Side-chain requirements of a minibinder against ribosomal RNA large subunit methyltransferase H

The site on ribosomal RNA large subunit methyltransferase H from Alkalilimnicola ehrlichii posed a mixed chemical problem: a binder had to cover aromatic and aliphatic side chains spread over helices and loops while accommodating the charged groups beside them. All structures and outcomes described here were computed predictions, not experimental measurements.

Target sequence: MRIRLISVGGRMPGWAAEGYREYAQRLGGGISLELVEIPLGRRGKGADPRRALDEEGRRMLKALGDEQVVALDVRGKAWDTPALARELDGWLHDGRDLALLVGGPDGLHPDCLARAERRWSLSPLTFPHMLVRVLLAEQLYRAWSLLQGHPYHRA

Starting sequence of the 67-residue minibinder: MKKFSLSDLFDYAEKQGFDEVMQKVLRKFAKETFKDIKLKEFKIDKKGLKEFKKYYSKDDDSDFVEF

In silico complex, binder last:
């Protein structure tokens, strides 16, 4: 199964990229994690934030194919590791690839949320978007290790 | 621009029980965000937060990071 992390934002800094890559590589053997970067909408002086959100949403929808869609949303379900592992097991048995959607500073466009079959709340905390990518990669590996009987989540 | 609490980050990381890969990521993030902190080895947890706070004041902004 291919998991496409479709995330608003630019290139990760080196510290984030190294961590992300490590967890993504650990997923091997049945899951591949691919980062798809959606350009951040312009929010500078004089720019309309709603236009930036619309641009991000349009680009994200264009990037989607026939994947199962899960949206990262603070209002979504808070899954602990066993719950996330059960969701991951269901995704693996669906037969489609998976898209995980991560919005920019103003969240996901409503049209992107409407495409989601599940909504996942990583944490009630607000994190920088670069950390979110690394946290998601780690959480997916943690859930995968539980499914495989690997002792990672107990360390 | 959004803010998050440094204490919340360290508490979250402690509850998650992150391995050394994530610990290195979070230490690097903290060091770059708070500039020039010479603390080489600290855990992103409650104990490491106490060590980290020795390098900056405890005023109203001490726990918050802009991003």
């Amino acid at each position: 199964m291919r998991i496409r992390l479709i995330s608003v934002g630019g290139r990760m800094p080196g510290w984030a990229a190294e961590g992300y890559r490590e967890y993504a590589q650990r997923l091997g053997g049945g899951i591949s994690l691919e980062l798809v970067e959606i350009p951040l909408g312009r929010r500078g002086k004089g720019a309309d934030p709603r236009r930036a959100l619309d641009e991000e949403g349009r680009r994200m929808l264009k990037a989607l194919g026939d994947e199962q869609v899960v949206a990262l949303d603070v209002r979504g379900k808070a899954w602990d590791t066993p719950a996330l592992a059960r969701e991951l097991d269901g995704w693996l048995h669906d037969g489609r690839d998976l898209a995980l959607l991560v919005g920019g500073p103003d969240g996901l466009h409503p049209d992107c949320l409407a495409r989601a079959e599940r909504r996942w709340s990583l944490s009630p905390l607000t994190f920088p978007h670069m950390l979110v990518r690394v946290l998601l990669a780690e959480q997916l590996y943690r859930a995968w290790s539980l499914l495989q009987g690997h002792p990672y989540h107990r360390a | 621009m959004k803010k998050f609490s440094l204490s919340d980050l360290f508490d979250y990381a402690e509850k998650q029980g992150f391995d050394e890969v994530m610990q290195k990521v979070l230490r690097k993030f903290a060091k770059e965000t708070f500039k020039d902190i010479k603390l080489k080895e600290f855990k992103i947890d409650k104990k490491g937060l106490k060590e980290f706070k020795k390098y900056y004041s405890k005023d109203d902004d001490s726990d918050f990071v802009e991003f």

Initially, Leu9 and Tyr12 in the binder's first helix lay against target Phe127, while its second helix covered target Trp15, Tyr23, Leu131 and Val134. Each variant was made from, and compared with, the best design so far, termed the template. Mutations always refer to the binder.

Carrying Glu51Lys/Asp63Glu, the binder improved in predicted binding. Neither position 51, in the third helix, nor position 63, in the C-terminal loop, held a steady target contact before or after. Elsewhere, binder Phe4 gained contact with target Thr126, and binder Leu9 with target Leu131. The benefit appeared indirect and could not be assigned to either mutation. Both entered the template.

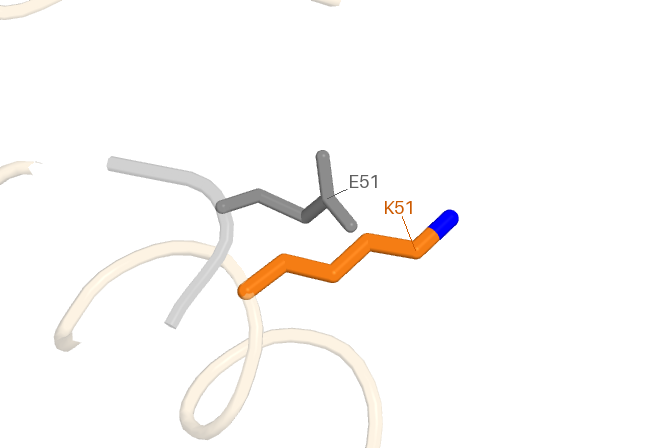
Glu51Lys, with the old side chain in gray and the new in orange; target residues, blue in other close-ups, are too distant to appear. The close-ups each come from a single predicted structure, whose polar contacts are dashed; the discussion ignores those that don't recur across predictions.

Phe29Ile/Glu66Val was expected to weaken the complex and was discarded. In the second helix, Phe29 had rested on target Trp15 and Pro128; isoleucine kept the first but exchanged the second for Leu131. Loop position 66 lost only a glancing contact, and the salt bridge from binder Lys28 to target Glu18 disappeared. An aromatic ring may span the tryptophan and proline better than a branched chain, although neither mutation was tested alone.

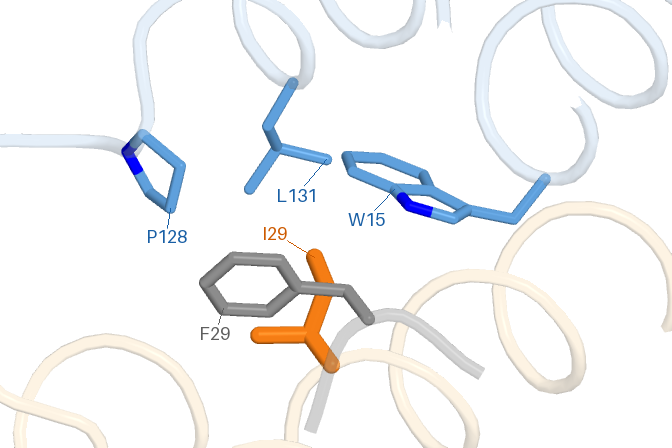
Phe29Ile with target Trp15, Pro128 and Leu131.

In the modelled complex, the Phe67Leu variant bound more favorably than the template. The terminal phenylalanine had only grazed target His129. In a shifted pose, leucine settled among target Leu72, Asp73, Leu122 and Val132 and formed main-chain hydrogen bonds with Leu122 and Ser123. Binder Glu63 also gained a backbone hydrogen bond to target His129. Seating the tail in this largely hydrophobic pocket probably accounted for the gain, and Leu67 was retained.

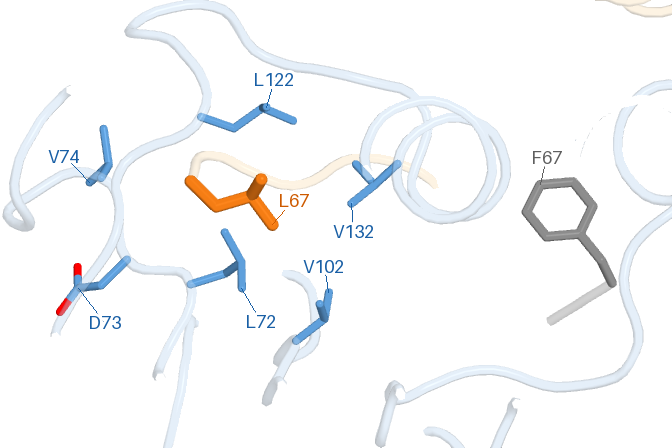
Phe67Leu, with the old binder overlaid on the new pose, near target Leu72, Asp73, Leu122 and Val132.

With Glu66Lys, the predicted interaction was essentially undisturbed, and the template was kept. Both side chains lay against target Val74, suggesting that this loop contact depended on their methylene groups more than their charge. Binder Met1 and Lys2 lost their contacts with target Thr126 at no evident cost.

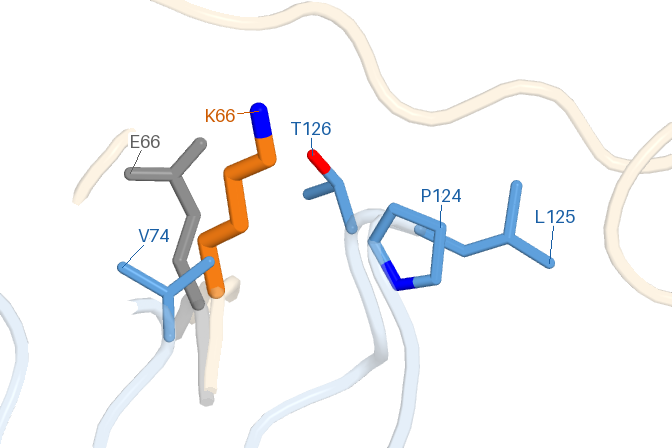
Glu66Lys with target Val74, Pro124, Leu125 and Thr126.

Bearing Phe4Lys/Leu67Phe, the binder was impaired in predicted binding, and neither mutation was kept. Phe4, in the N-terminal strand, had covered target Thr126 and Pro128, whereas lysine found no lasting partner. Phe67 stayed in the pocket, touching target Leu72, Val102, His129 and Val132 and preserving the backbone bond to Leu122. Loss of nonpolar packing at position 4 was therefore a plausible cause, though not an isolated one.

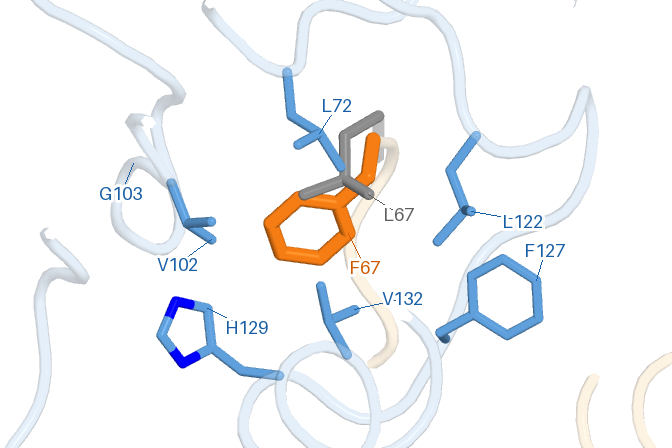
Leu67Phe with target Leu72, Val102, Leu122, His129 and Val132.

Phe64Trp/Leu67Ile was expected to weaken the complex and was not adopted. Phe64, in the tail, had contacted target Thr126, Phe127 and Pro128, but tryptophan held none of them. The pose shifted, and Ile67 lay outside the pocket against target Thr126 and Pro128, without leucine's backbone bonds. The bulkier indole, the β-branched isoleucine or both may have prevented the tail from seating.

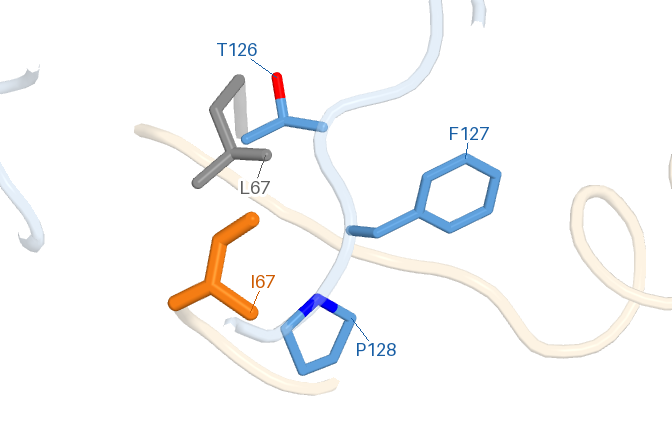
Leu67Ile, with the old binder overlaid on the new pose, near target Thr126, Phe127 and Pro128.

In simulations, the Leu9Val/Asp19Asn variant bound far less favorably than the template and was rejected. Leu9 had packed against target Phe127 and Leu131. Asp19, in the loop between the first two helices, had hydrogen-bonded to target Tyr23, touched Tyr152 and formed a salt bridge with Arg26. The variant could not be placed reliably, so its contacts were unknown. Valine shortens a hydrophobic anchor and asparagine removes a paired charge; either could have contributed.

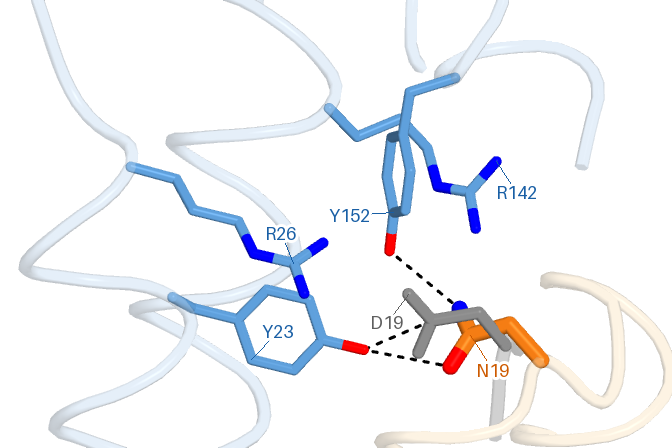
Asp19Asn with target Tyr23, Arg26, Arg142 and Tyr152.

Owing to Phe18Val/Phe64Trp, the computed interaction was severely undermined, and the template stood. Loop residue Phe18 had lain against target Leu135 and Glu138, while the smaller valine made no persistent contact. Trp64 again failed to engage the target, and binder Leu9 lost target Phe127. Giving up two separate aromatic contacts probably explained the size of the loss.

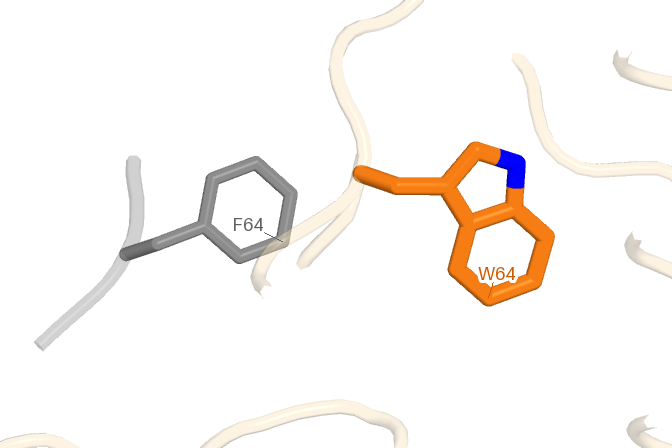
Phe64Trp, with the old binder overlaid on the new pose and no target residue near enough to draw.

Carrying Ser5Val/Glu66Lys, the binder showed improved predicted binding, and both mutations were carried forward. Strand position 5 had no stable target contact as either serine or valine. Lys66 kept the contact with target Val74 and added Thr126. Because Glu66Lys alone had been neutral, the gain seemed to require Val5. Valine's preference for strand conformations might have steadied the binder, but the contacts did not establish this.

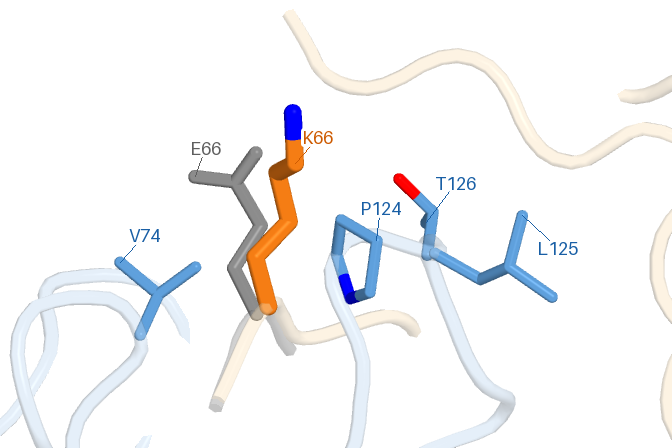
Glu66Lys beside target Val74 and the segment from Pro124 to Thr126.

The reversion Lys66Glu was expected to leave the complex about as stable, so the template kept lysine. Glutamate touched the same target residues, Val74 and Thr126, and binder Met1 and Lys2 regained contact with the latter. This supported the inference that charge at position 66 mattered little and that Val5 underlay the preceding gain.

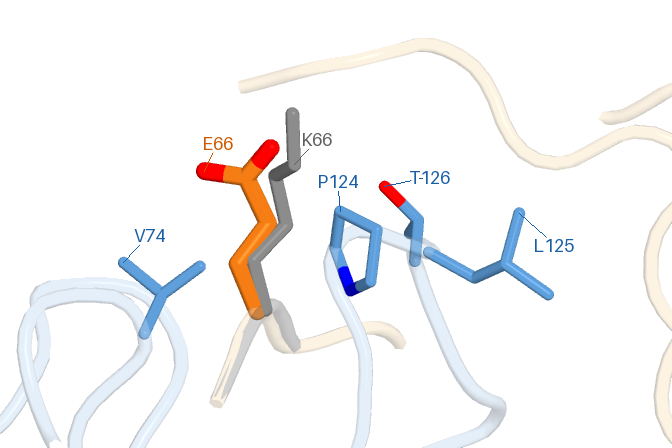
Lys66Glu with target Val74, Pro124, Leu125 and Thr126.

In the modelled complex, the Leu67Phe variant bound about as favorably as the template, which was retained. Phenylalanine kept target Leu72 and Val132, traded packing on Asp73 and Leu122 for Val102 and Gly103, and made backbone hydrogen bonds with Val74, Ser121 and Leu122. The pocket thus accepted either residue in this background. Leucine's earlier advantage may have reflected the change of pose more than a better fit, and Phe4Lys became the likelier liability in Phe4Lys/Leu67Phe.

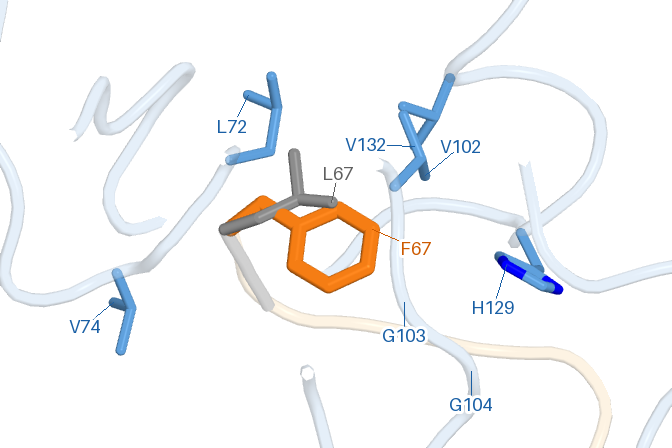
Leu67Phe with target Leu72, Val74, Val102, Gly103 and Val132.

Val65Phe undermined the predicted interaction and was dropped. Like valine, phenylalanine at this tail position touched target His129 and bonded to the backbone of Phe127, and it also reached Gly104 and Pro105. However, binder Leu67 lost its packing against target Asp73 and Leu122, and binder Lys28 lost its salt bridge. The larger ring may have gained its contacts by partly unseating the terminal anchor.

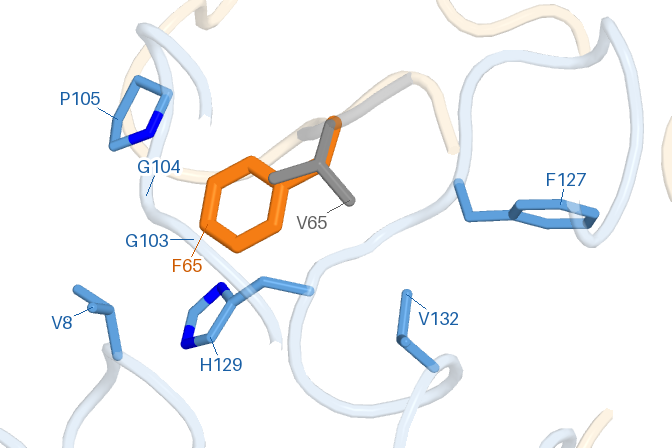
Val65Phe with target Gly104, Pro105, Phe127 and His129.

With Leu9Arg/Asp61Gly, the binder was greatly impaired in predicted binding, and the template was unchanged. No dependable pose emerged. Asp61, in the C-terminal loop, had only brushed target Pro105, whereas Leu9 had covered target Phe127 and Leu131. A charge directed at that hydrophobic patch was the likelier cause, although added flexibility from glycine could not be excluded.

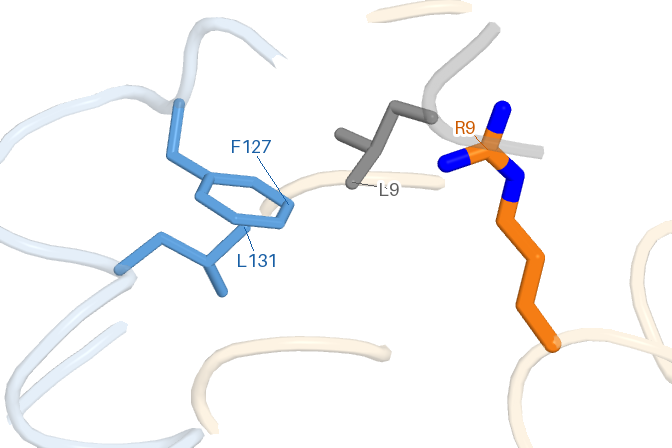
Leu9Arg, with the variant superimposed on the earlier pose, near target Phe127 and Leu131.

Asp19Leu/Ser62Ile was expected to weaken the complex sharply and was set aside. Its binding mode was likewise unresolved. Loop residue Ser62 had made only marginal contact with target Pro105, while leucine at position 19 could reproduce neither aspartate's hydrogen bond to target Tyr23 nor its salt bridge with Arg26. Both variants lacking this carboxylate fared very poorly, which suggested that it mattered, although each carried a second mutation.

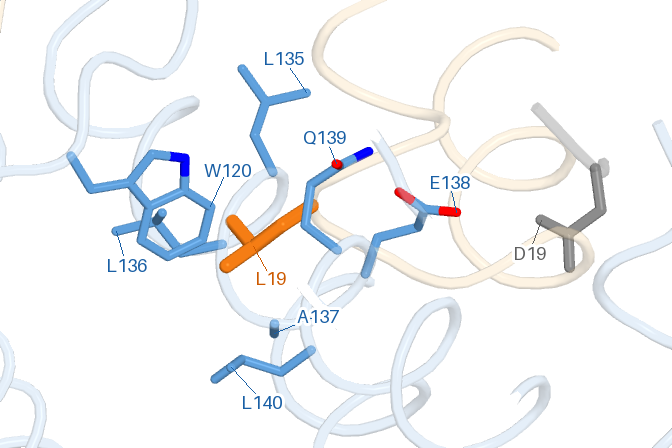
Asp19Leu, with the variant superimposed on the earlier pose, shown with target Trp120, Leu135, Glu138 and Gln139.

In simulations, the Asp8Asn variant bound far less favorably than the template and was not kept. Both residues, in the first helix, rested on target Leu125. Elsewhere, binder Phe4 lost target Thr126 and Pro128, and binder Leu67 lost target Asp73. The local contact did not explain so large an effect; the carboxylate may have helped to position the nearby strand.

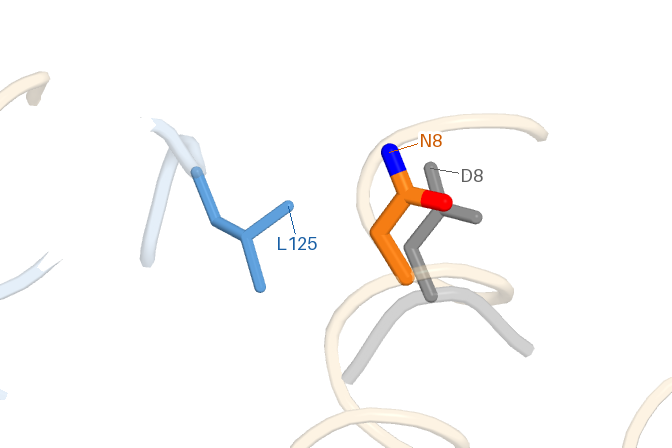
Asp8Asn with target Leu125.

Owing to Asp8Trp/Leu67Lys, the computed interaction was strongly undermined, and the variant was discarded. Trp8 kept target Leu125 and added Ser123 and Phe127, but the pose shifted and binder Phe4 again lost its packing. Lys67 had no steady contact in place of leucine's pocket interactions. Both the removal of Asp8 and the cost of burying a charge in that pocket probably contributed.

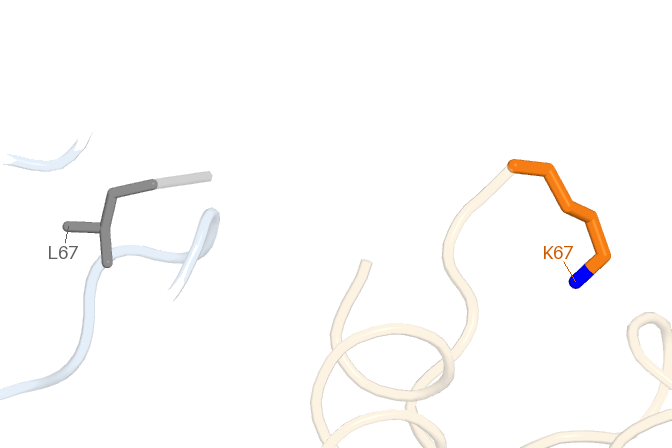
Leu67Lys, with the old binder overlaid on the new pose and no target residue within drawing distance.

The best design overall was Ser5Val/Glu51Lys/Asp63Glu/Glu66Lys/Phe67Leu. It was predicted to bind far better than the starting design, and its interface was modelled with confidence.

Final sequence: MKKFVLSDLFDYAEKQGFDEVMQKVLRKFAKETFKDIKLKEFKIDKKGLKKFKKYYSKDDDSEFVKL

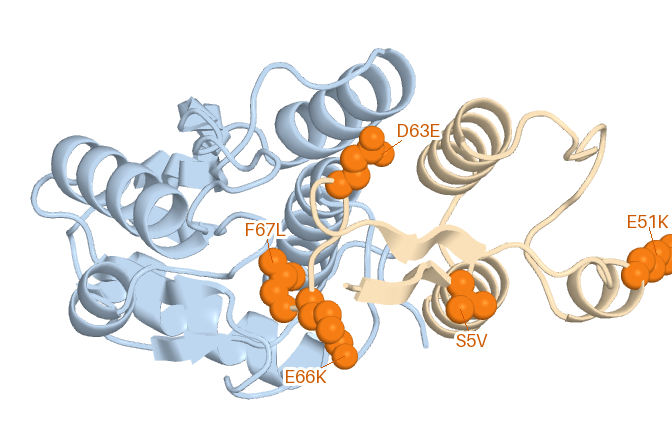
The final complex, with the target in pale blue, the binder in pale orange and side chains that differ from the start as orange spheres.

Overall, the predictions favored broad nonpolar coverage with an anchored tail. Binder Phe4, Leu9, Tyr12 and Phe64 covered the target segment from Leu125 to Leu131, binder Phe18 and Met22 met target Leu135 and Glu138, and binder Val25 and Phe29 met target Trp15. The preferred tail paired its backbone with target Leu122, Phe127 and His129, kept a compact valine at position 65 and placed leucine or phenylalanine at position 67. Aspartate was favored at binder position 8 and, less directly, at position 19 opposite target Arg26. Valine appeared helpful at position 5, and position 66 tolerated either charge. The predictions argued against asparagine at position 8 and an aromatic ring at 65 and, on the evidence of paired mutations only, against positive charge at 4, 9 or 67, smaller side chains at 9, 18 or 29, tryptophan at 64 and isoleucine at 67.